Binder mutations against a Deinococcus radiophilus (p)ppGpp enzyme

The target is the bifunctional (p)ppGpp synthetase/guanosine-3',5'-bis(diphosphate) 3'-pyrophosphohydrolase of Deinococcus radiophilus.

Target sequence: MTATPSFPLTDRFTQALLLAARWHHGHFRDTTADLPASLPYLSQLLATAAIALDHGASEDEAIAALLHSAPTDGPQQSKQNQEALRGEMLNQFGLRVTVLVDDLTGMRQATALRQINSLSASSLLMVAADHLAHNRYLLSELLQLPAEQRQDYFAHLGSAALATLRHQQAVADQLAASPAVSERPRLISLLQQLSQSVDALALACGIDPEQLREGPPFNL

Starting minibinder sequence: MTEEELEKELGKYLKRKIQILKGKIKKMKDPEEQYIARRGVSMMERYPGMNRKYVIAIYKYIVELL

Predicted structure:
């Protein structure tokens, strides 16, 4: 007699969906000024969770994907509110979810690239899913613009296109080189998609993807 | 004892508890649970910048992993 595979999601995930929707009500995505729209920020979190689940994420990992922006993002978040949200997360979903959210938040720091090799396979999966979701959205926004204006979009985001894309390529390369990658059967496919997404962004901007791999980080 | 002196003594007690936890975590066999426990200790070390209630809750979760 063989065991029936258990379904990975329970009511806990349903509660996390409701909570993420509540916490990010009224939060919008950035859009190009040429085609402004009221796009909900929640779509980023839904995309991250969906990508993670497609690549074998546990329930805790999918919950972390839905909740990872709540403690730090949002114009209405005070320090006291952020602490209360972290407490709610810990009490309702436990330490593992709280740690994974903390790891995702930490990867937004400029020095975070150096920390990738110390991340667990869970955190690598979550970081890769989040970056892929972001890159897919960014490509969609770039494609709203005439080709000659696409690099200028990055200037409005605060950085030159080539520098931004070199950083994204470095993140993808470091994730792929991490020793923990072999612990998850579907993580290789996700990392290939992430690398392809960076190439697609470069091509959309008229940048040869080989330029992203040139110029070693002697300046770092 | 002033409130300042009491907080100082509670901080010393917490640091000793954290050292005991680190010793037990080092001996954990499951690498993923060990990672979660180490990260939990790191969060506890934010005290007094973190509410004492959350420090206690994290401690309890780590003990369950051990």
């Amino acid at each position: 007699m063989t065991a029936t595979p258990s379904f990975p999601l329970t009511d806990r995930f349903t509660q996390a969906l409701l909570l993420a929707a509540r916490w990010h009500h009224g939060h919008f995505r950035d859009t190009t000024a040429d085609l402004p729209a009221s796009l909900p920020y929640l779509s980023q979190l839904l995309a991250t969770a969906a990508i993670a689940l497609d690549h074998g994420a546990s329930e805790d990992e999918a919950i972390a994907a839905l909740l990872h922006s709540a403690p730090t993002d949002g114009p209405q978040q005070s320090k006291q509110n952020q602490e209360a949200l972290r407490g709610e997360m810990l009490n309702q979903f436990g330490l593992r979810v709280t740690v994974l959210v903390d790891d995702l938040t930490g990867m937004r720091q400029a020095t975070a690239l150096r920390q990738i090799n110390s991340l667990s396979a869970s955190s690598l999966l979550m970081v890769a899913a989040d970056h892929l979701a972001h890159n897919r959205y960014l490509l969609s926004e770039l494609l709203q613009l005439p080709a000659e204006q696409r690099q200028d979009y990055f200037a409005h985001l605060g950085s030159a296109a080539l520098a931004t894309l070199r950083h994204q390529q470095a993140v993808a390369d470091q994730l792929a080189a991490s020793p923990a990658v072999s612990e998850r059967p579907r993580l290789i496919s996700l990392l290939q998609q992430l690398s392809q997404s960076v190439d697609a962004l470069a091509l959309a901007c008229g940048i040869d993807p080989e330029q992203l791999r040139e110029g070693p980080p002697f300046n770092l | 004892m002033t409130e300042e002196e009491l907080e100082k003594e509670l901080g010393k007690y917490l640091k000793r508890k954290i050292q005991i936890l680190k010793g037990k975590i080092k001996k954990m066999k499951d690498p993923e649970e060990q990672y979660i426990a180490r990260r939990g200790v790191s969060m506890m070390e934010r005290y007094p910048g973190m509410n004492r209630k959350y420090v206690i809750a994290i401690y309890k979760y780590i003990v369950e992993l051990l």

All structures and binding changes here are computed predictions, not measurements.

The binder's I58, in helix 3, packs against target L90 and L95. How would I58N change engagement with the target?

Prediction: It weakens engagement greatly, so the starting sequence remains the working design. The variant cannot be placed confidently on the target. A polar amide is probably a poor partner for two leucines.

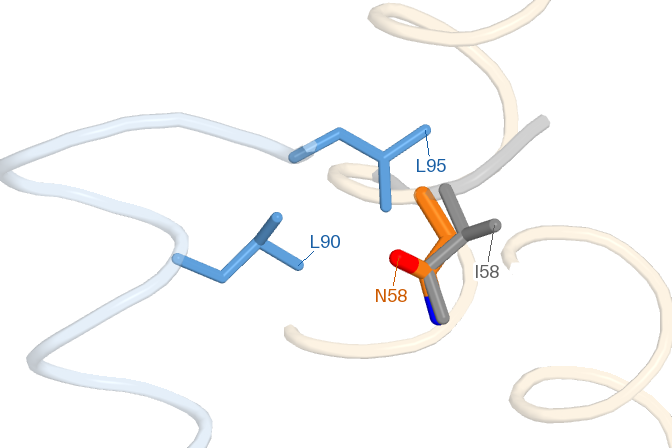
I58N beside target L90 and L95, with the old side chain gray, the new one orange and target residues blue. The close-ups each come from a single predicted structure, whose polar contacts are dashed; the text counts only contacts that most of the models share.

Y35, in binder helix 2, hydrogen-bonds to target D103 and rests against target S120. Which binds more tightly, the Y35I variant or the working design?

Prediction: The working design, by a wide margin. No reliable pose emerges for the variant. Isoleucine has neither tyrosine's reach nor its hydroxyl, which likely costs the bond to target D103.

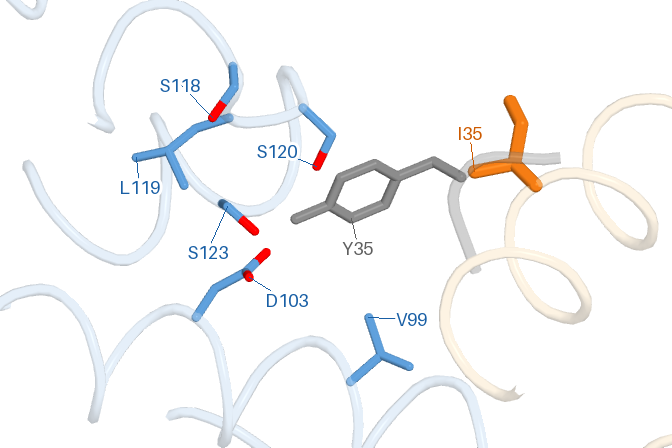
Y35I with target V99, D103 and S120.

The binder's R46, in helix 2, forms a salt bridge with target D102 but lies near the like-charged target R86. Its loop residue G49 grazes target E83. Is R46Q+G49V an improvement for binding?

Prediction: No, it is on par, and is not kept. Q46 only brushes target R86, V49 makes no lasting contact, and binder E32 comes near the like-charged target E183. Losing an attraction and a repulsion together may roughly cancel out.

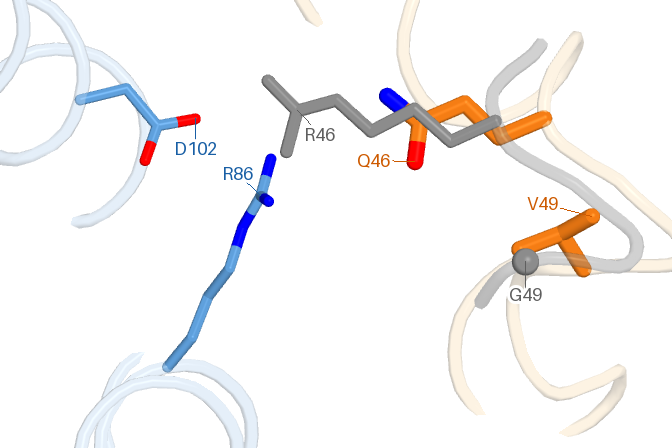
R46Q+G49V with target R86 and D102.

E32, in binder helix 2, packs against target R96 and forms a salt bridge with it. Does E32D favor or disfavor binding?

Prediction: It does neither, and E32 stays. The shorter aspartate gives up the packing but keeps the salt bridge, suggesting that charge matters more here than length.

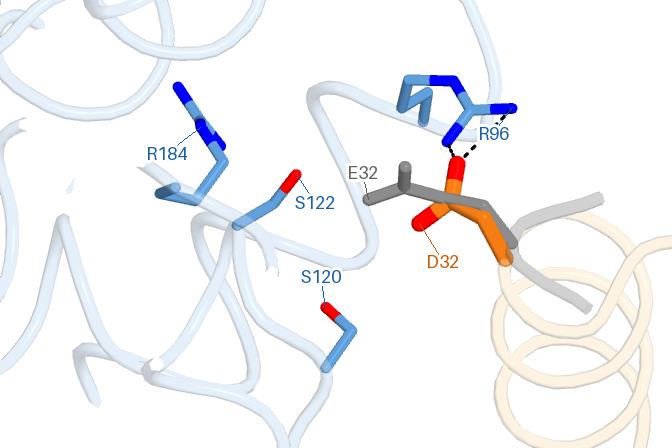
E32D with target R96, S120 and S122.

The binder's R39, in helix 2, lies against target V99 and forms salt bridges with target D102 and D103. A57, in helix 3, just reaches target L90. How would R39L+A57L change engagement?

Prediction: It weakens engagement sharply, and the pair is dropped. The complex has no trustworthy pose. Leucine cannot pair with the aspartates, and a larger residue at 57 may crowd the interface, but the two effects cannot be separated.

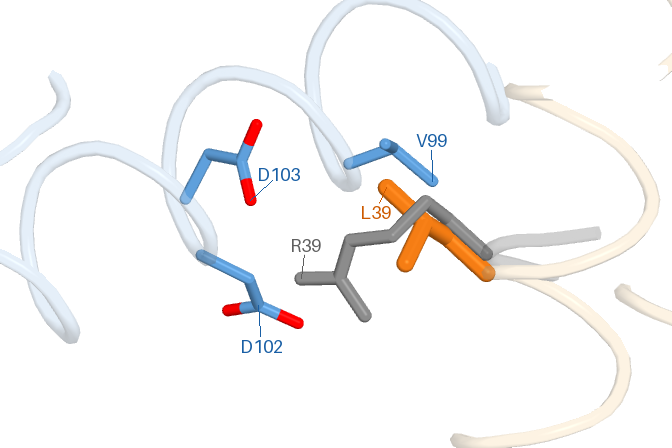
R39L with target V99, D102 and D103.

I36, in binder helix 2, nestles against target L95, R96 and V99. Which binds more tightly, the I36E variant or the working design?

Prediction: The working design does. E36 still touches target L95 and R96 and hydrogen-bonds to the latter's backbone, but it loses target V99, while binder I58 loses target L95. The new bond probably cannot repay putting a charge into a largely nonpolar patch.

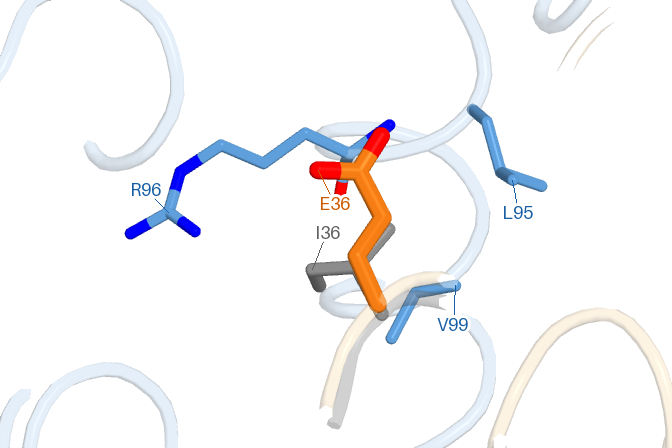
I36E with target L95, R96 and V99.

Consider again the binder's Y35, with its hydrogen bond to target D103 and packing on target S120. Is Y35D an improvement?

Prediction: No, it is a step backward, and Y35 stays. The variant's pose is uncertain. Like isoleucine, aspartate lacks the ring and hydroxyl, and it may also repel target D103.

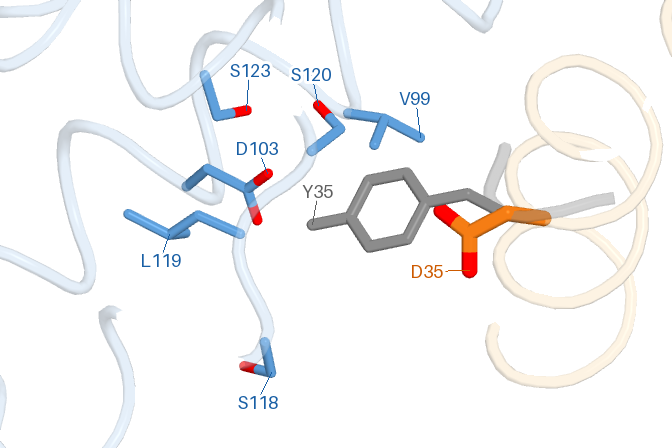
Y35D with target V99, D103 and S120.

Y54, in binder helix 3, lies against target G87. Does Y54F favor or disfavor binding?

Prediction: It favors binding, and the variant becomes the working design. F54 packs against target R86 and L90 as well as G87. Without a hydroxyl to accommodate, the ring can probably settle more closely onto this helix.

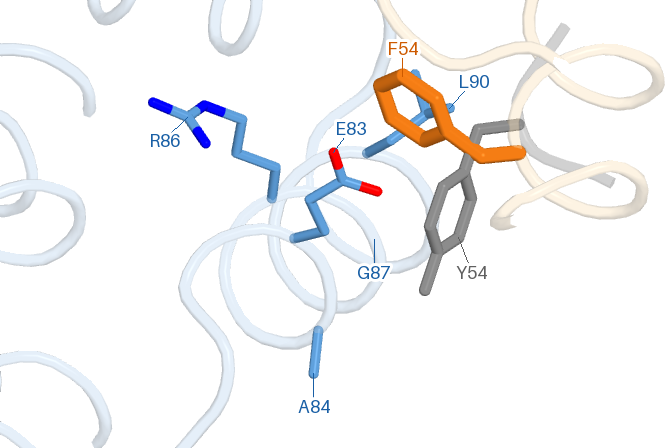
Y54F with target R86, G87 and L90.

In the new working design, binder R46 still forms its salt bridge with target D102. How would R46Y change engagement?

Prediction: It leaves engagement about the same, and is not adopted. Y46 has no persistent contact, while the neighboring binder Y47 gains packing on target R86. As with glutamine at 46, the salt bridge appears dispensable.

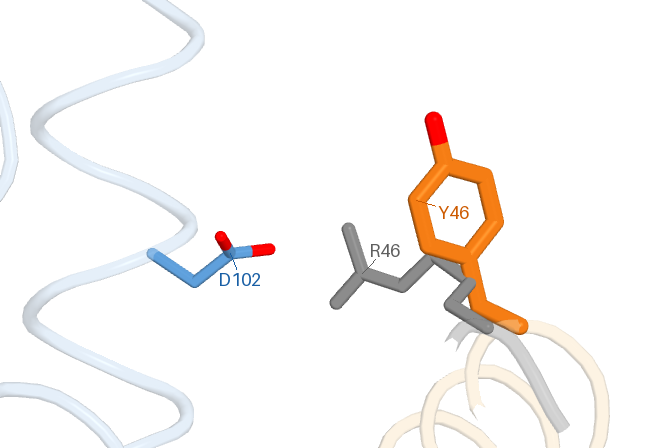
R46Y with target D102.

Binder R46 pairs with target D102. Y61, in binder helix 3, packs against target L90, G94 and L95 and hydrogen-bonds to the backbone of that L90. Which binds more tightly, the R46K+Y61F variant or the working design?

Prediction: The variant does, and both mutations are carried forward. K46 has no steady partner, and F61 keeps the packing without the hydrogen bond. A nonpolar ring may suit these leucines better, but neither mutation is tested alone, so the gain belongs to the pair.

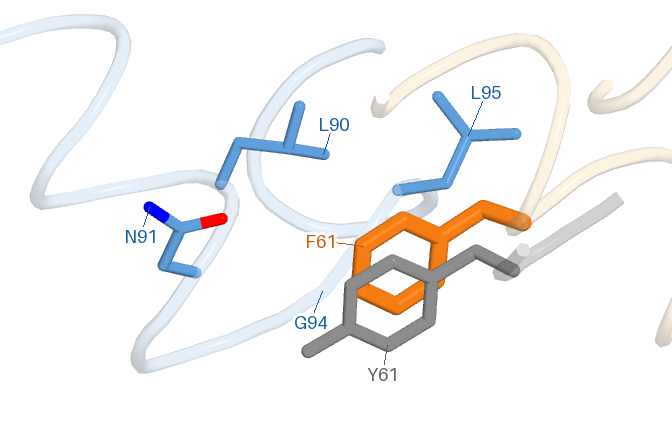
Y61F with target L90, G94 and L95.

The binder's F54 now packs against target R86, L90 and T98. Is F54I an improvement?

Prediction: No, it is a setback, and F54 stays. I54 packs only against target G87. Being nonpolar seems insufficient here, since the smaller, branched side chain does not span the surface that the ring covers.

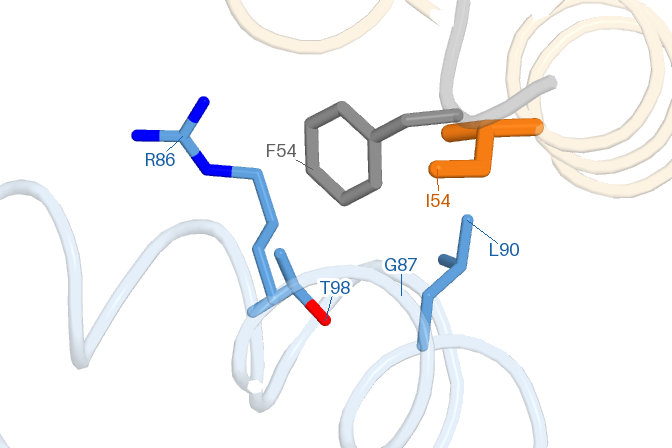
F54I with target R86, G87, L90 and T98.

Binder R39 still lies on target V99 and bridges to target D102 and D103, while binder A57 lightly touches target L90 and N91. Does R39Y+A57M favor or disfavor binding?

Prediction: It strongly disfavors binding, and is discarded. No dependable pose is found. As with R39L+A57L, the pair removes a positive charge and enlarges position 57, so either change or both could be responsible.

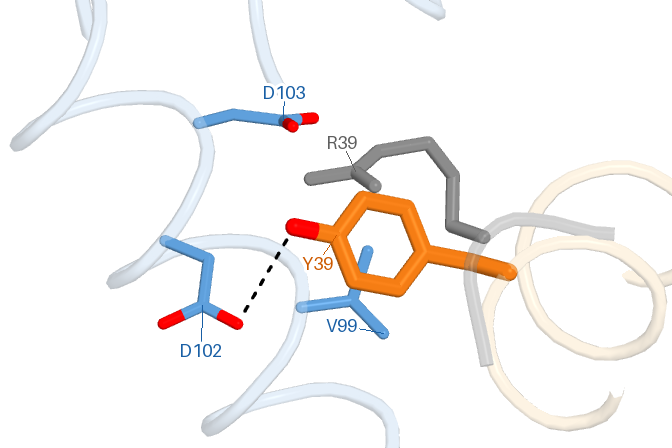
R39Y with target V99, D102 and D103.

In the working design, binder E32 only skims target R96 and S122. How would E32Q change engagement?

Prediction: It weakens engagement, so E32 is retained. Q32 holds no steady contact. Since aspartate was tolerated and this neutral amide is not, attraction to target R96 probably counts even when direct contact is slight.

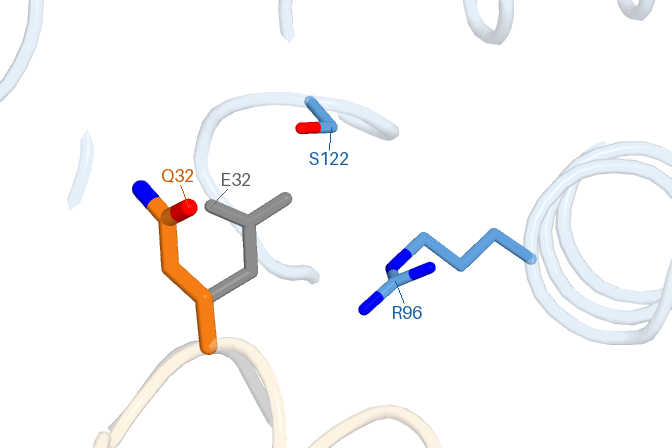
E32Q with target R96 and S122.

Alongside E32's light contact with target R96 and S122, binder Y35 hydrogen-bonds to target D103 and packs against target L119 and S120. Which binds more tightly, the E32Q+Y35W variant or the working design?

Prediction: The working design, by far. Q32 grazes target R96, and W35 packs on target V99 and S120 without bonding to D103. Binder I36 loses target V99, though K46 gains a salt bridge to target D102. The loss exceeds that of E32Q alone, suggesting that tryptophan adds harm, perhaps by lacking the hydroxyl and displacing I36.

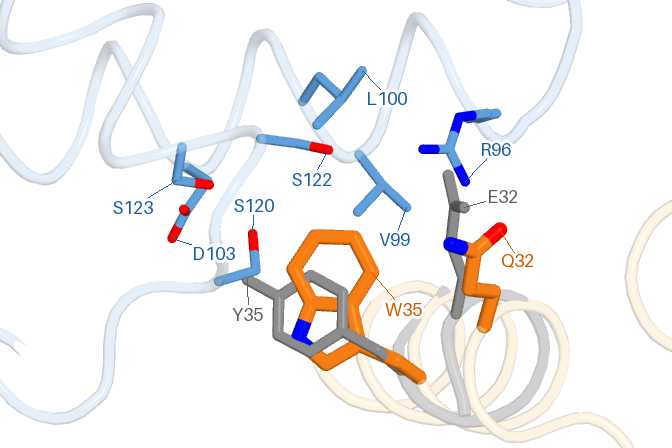
E32Q+Y35W with target R96, V99, D103 and S120.

Binder E32 sits at the edge of target R96 and S122, and binder F54 covers target R86, L90 and T98. Is E32K+F54Y an improvement?

Prediction: No, it is a large step backward, and is set aside. K32 finds no stable contact, and binder E33 forms a salt bridge with target R96. Y54 packs on target R86, G87 and L90, while binder Y35 loses target S120. Both mutations plausibly hurt, as one puts a positive charge near an arginine and the other undoes the earlier Y54F.

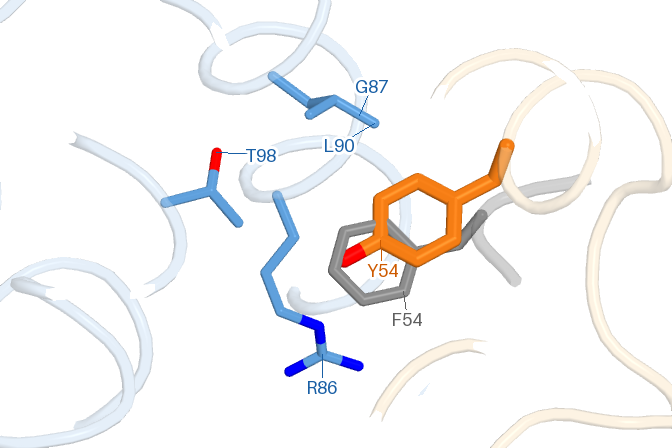
F54Y with target R86, G87, L90 and T98.

M43, in binder helix 2, packs against target T98, V99 and D102, and binder I58 against target L95. Does M43N+I58M favor or disfavor binding?

Prediction: It disfavors binding heavily, and neither mutation is kept. The variant has no well-defined pose. Asparagine is short and polar for methionine's place, and methionine may fit differently at 58, but their shares of the loss are unknown.

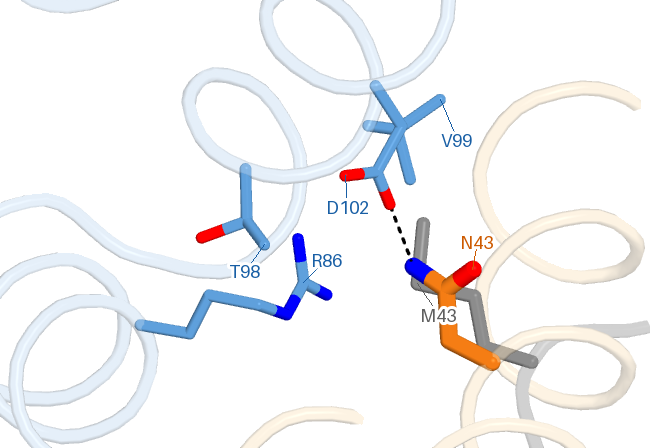
M43N with target T98, V99 and D102.

N51, in binder helix 3, now makes only a glancing contact with target E83. How would N51R change engagement?

Prediction: It strengthens engagement, and the variant becomes the working design. R51 itself has no steady contact. Elsewhere, binder Y47 packs on and hydrogen-bonds to target R86, and Y35 packs on target D103, while binder F54 loses target R86 and F61 loses target L90 and G94. A shifted pose or longer-range attraction to target E83 might help, but the contacts do not settle the cause.

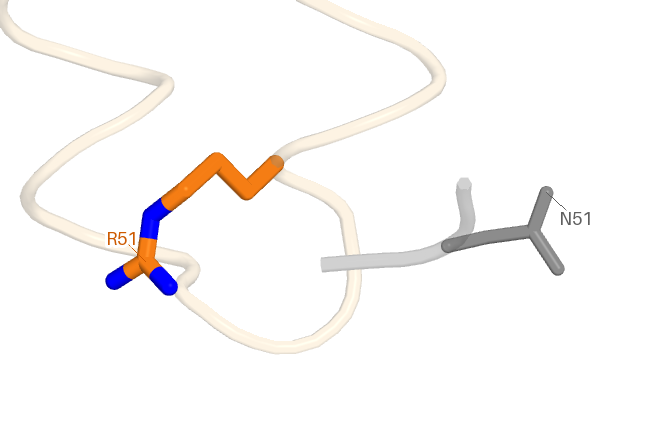
N51R, with the old binder laid onto the new pose and no target residue close enough to draw.

The binder's loop residue Y47 now packs on and hydrogen-bonds to target R86, and binder F61 lies against target L95 and R96. Which binds more tightly, the Y47L+F61A variant or the working design?

Prediction: The working design, by a large margin. L47 makes no lasting contact, and A61 keeps only target L95. Binder Y35 loses its packing on target D103, M50 loses target R86, and F54 trades target L95 for G87. Removing two rings probably loosens the whole interface, though neither can be singled out.

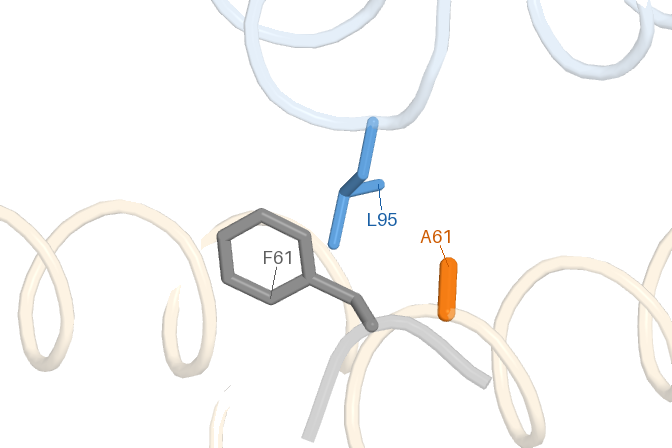
F61A with target L95, the old binder laid onto the new pose.

The best design overall carries R46K+N51R+Y54F+Y61F. It is predicted to bind far better than the start, with a confidently modelled interface.

Final sequence: MTEEELEKELGKYLKRKIQILKGKIKKMKDPEEQYIARRGVSMMEKYPGMRRKFVIAIYKFIVELL

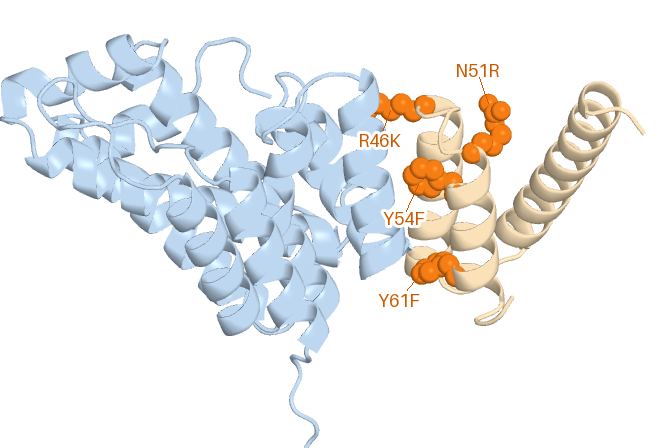
The final complex, with the target pale blue, the binder pale orange and side chains that differ from the start as orange spheres.

The predictions favor a nonpolar center over target L90, L95, T98 and V99, supplied by binder I36, M43, F54, I58 and F61. Phenylalanine does better at 54 than tyrosine or isoleucine, and polar replacements at 36 or 58 do poorly. The support for M43, F61 and a small A57 is less direct, since these positions change only in pairs.

Around that center, the predictions favor an acid at binder position 32 for target R96, tyrosine at 35 for target D103, and arginine at 39 for target D102 and D103. In the binder loop, Y47 and M50 lie against target R86. R39 and Y47 are likewise tested only in pairs, and M50 not at all. Position 46 appears tolerant, and arginine is favored at 51 without a steady contact of its own. The changes to avoid, on these predictions, are putting polar groups into the nonpolar center, replacing Y35, removing the negative charge at 32, and giving up R39 while enlarging A57.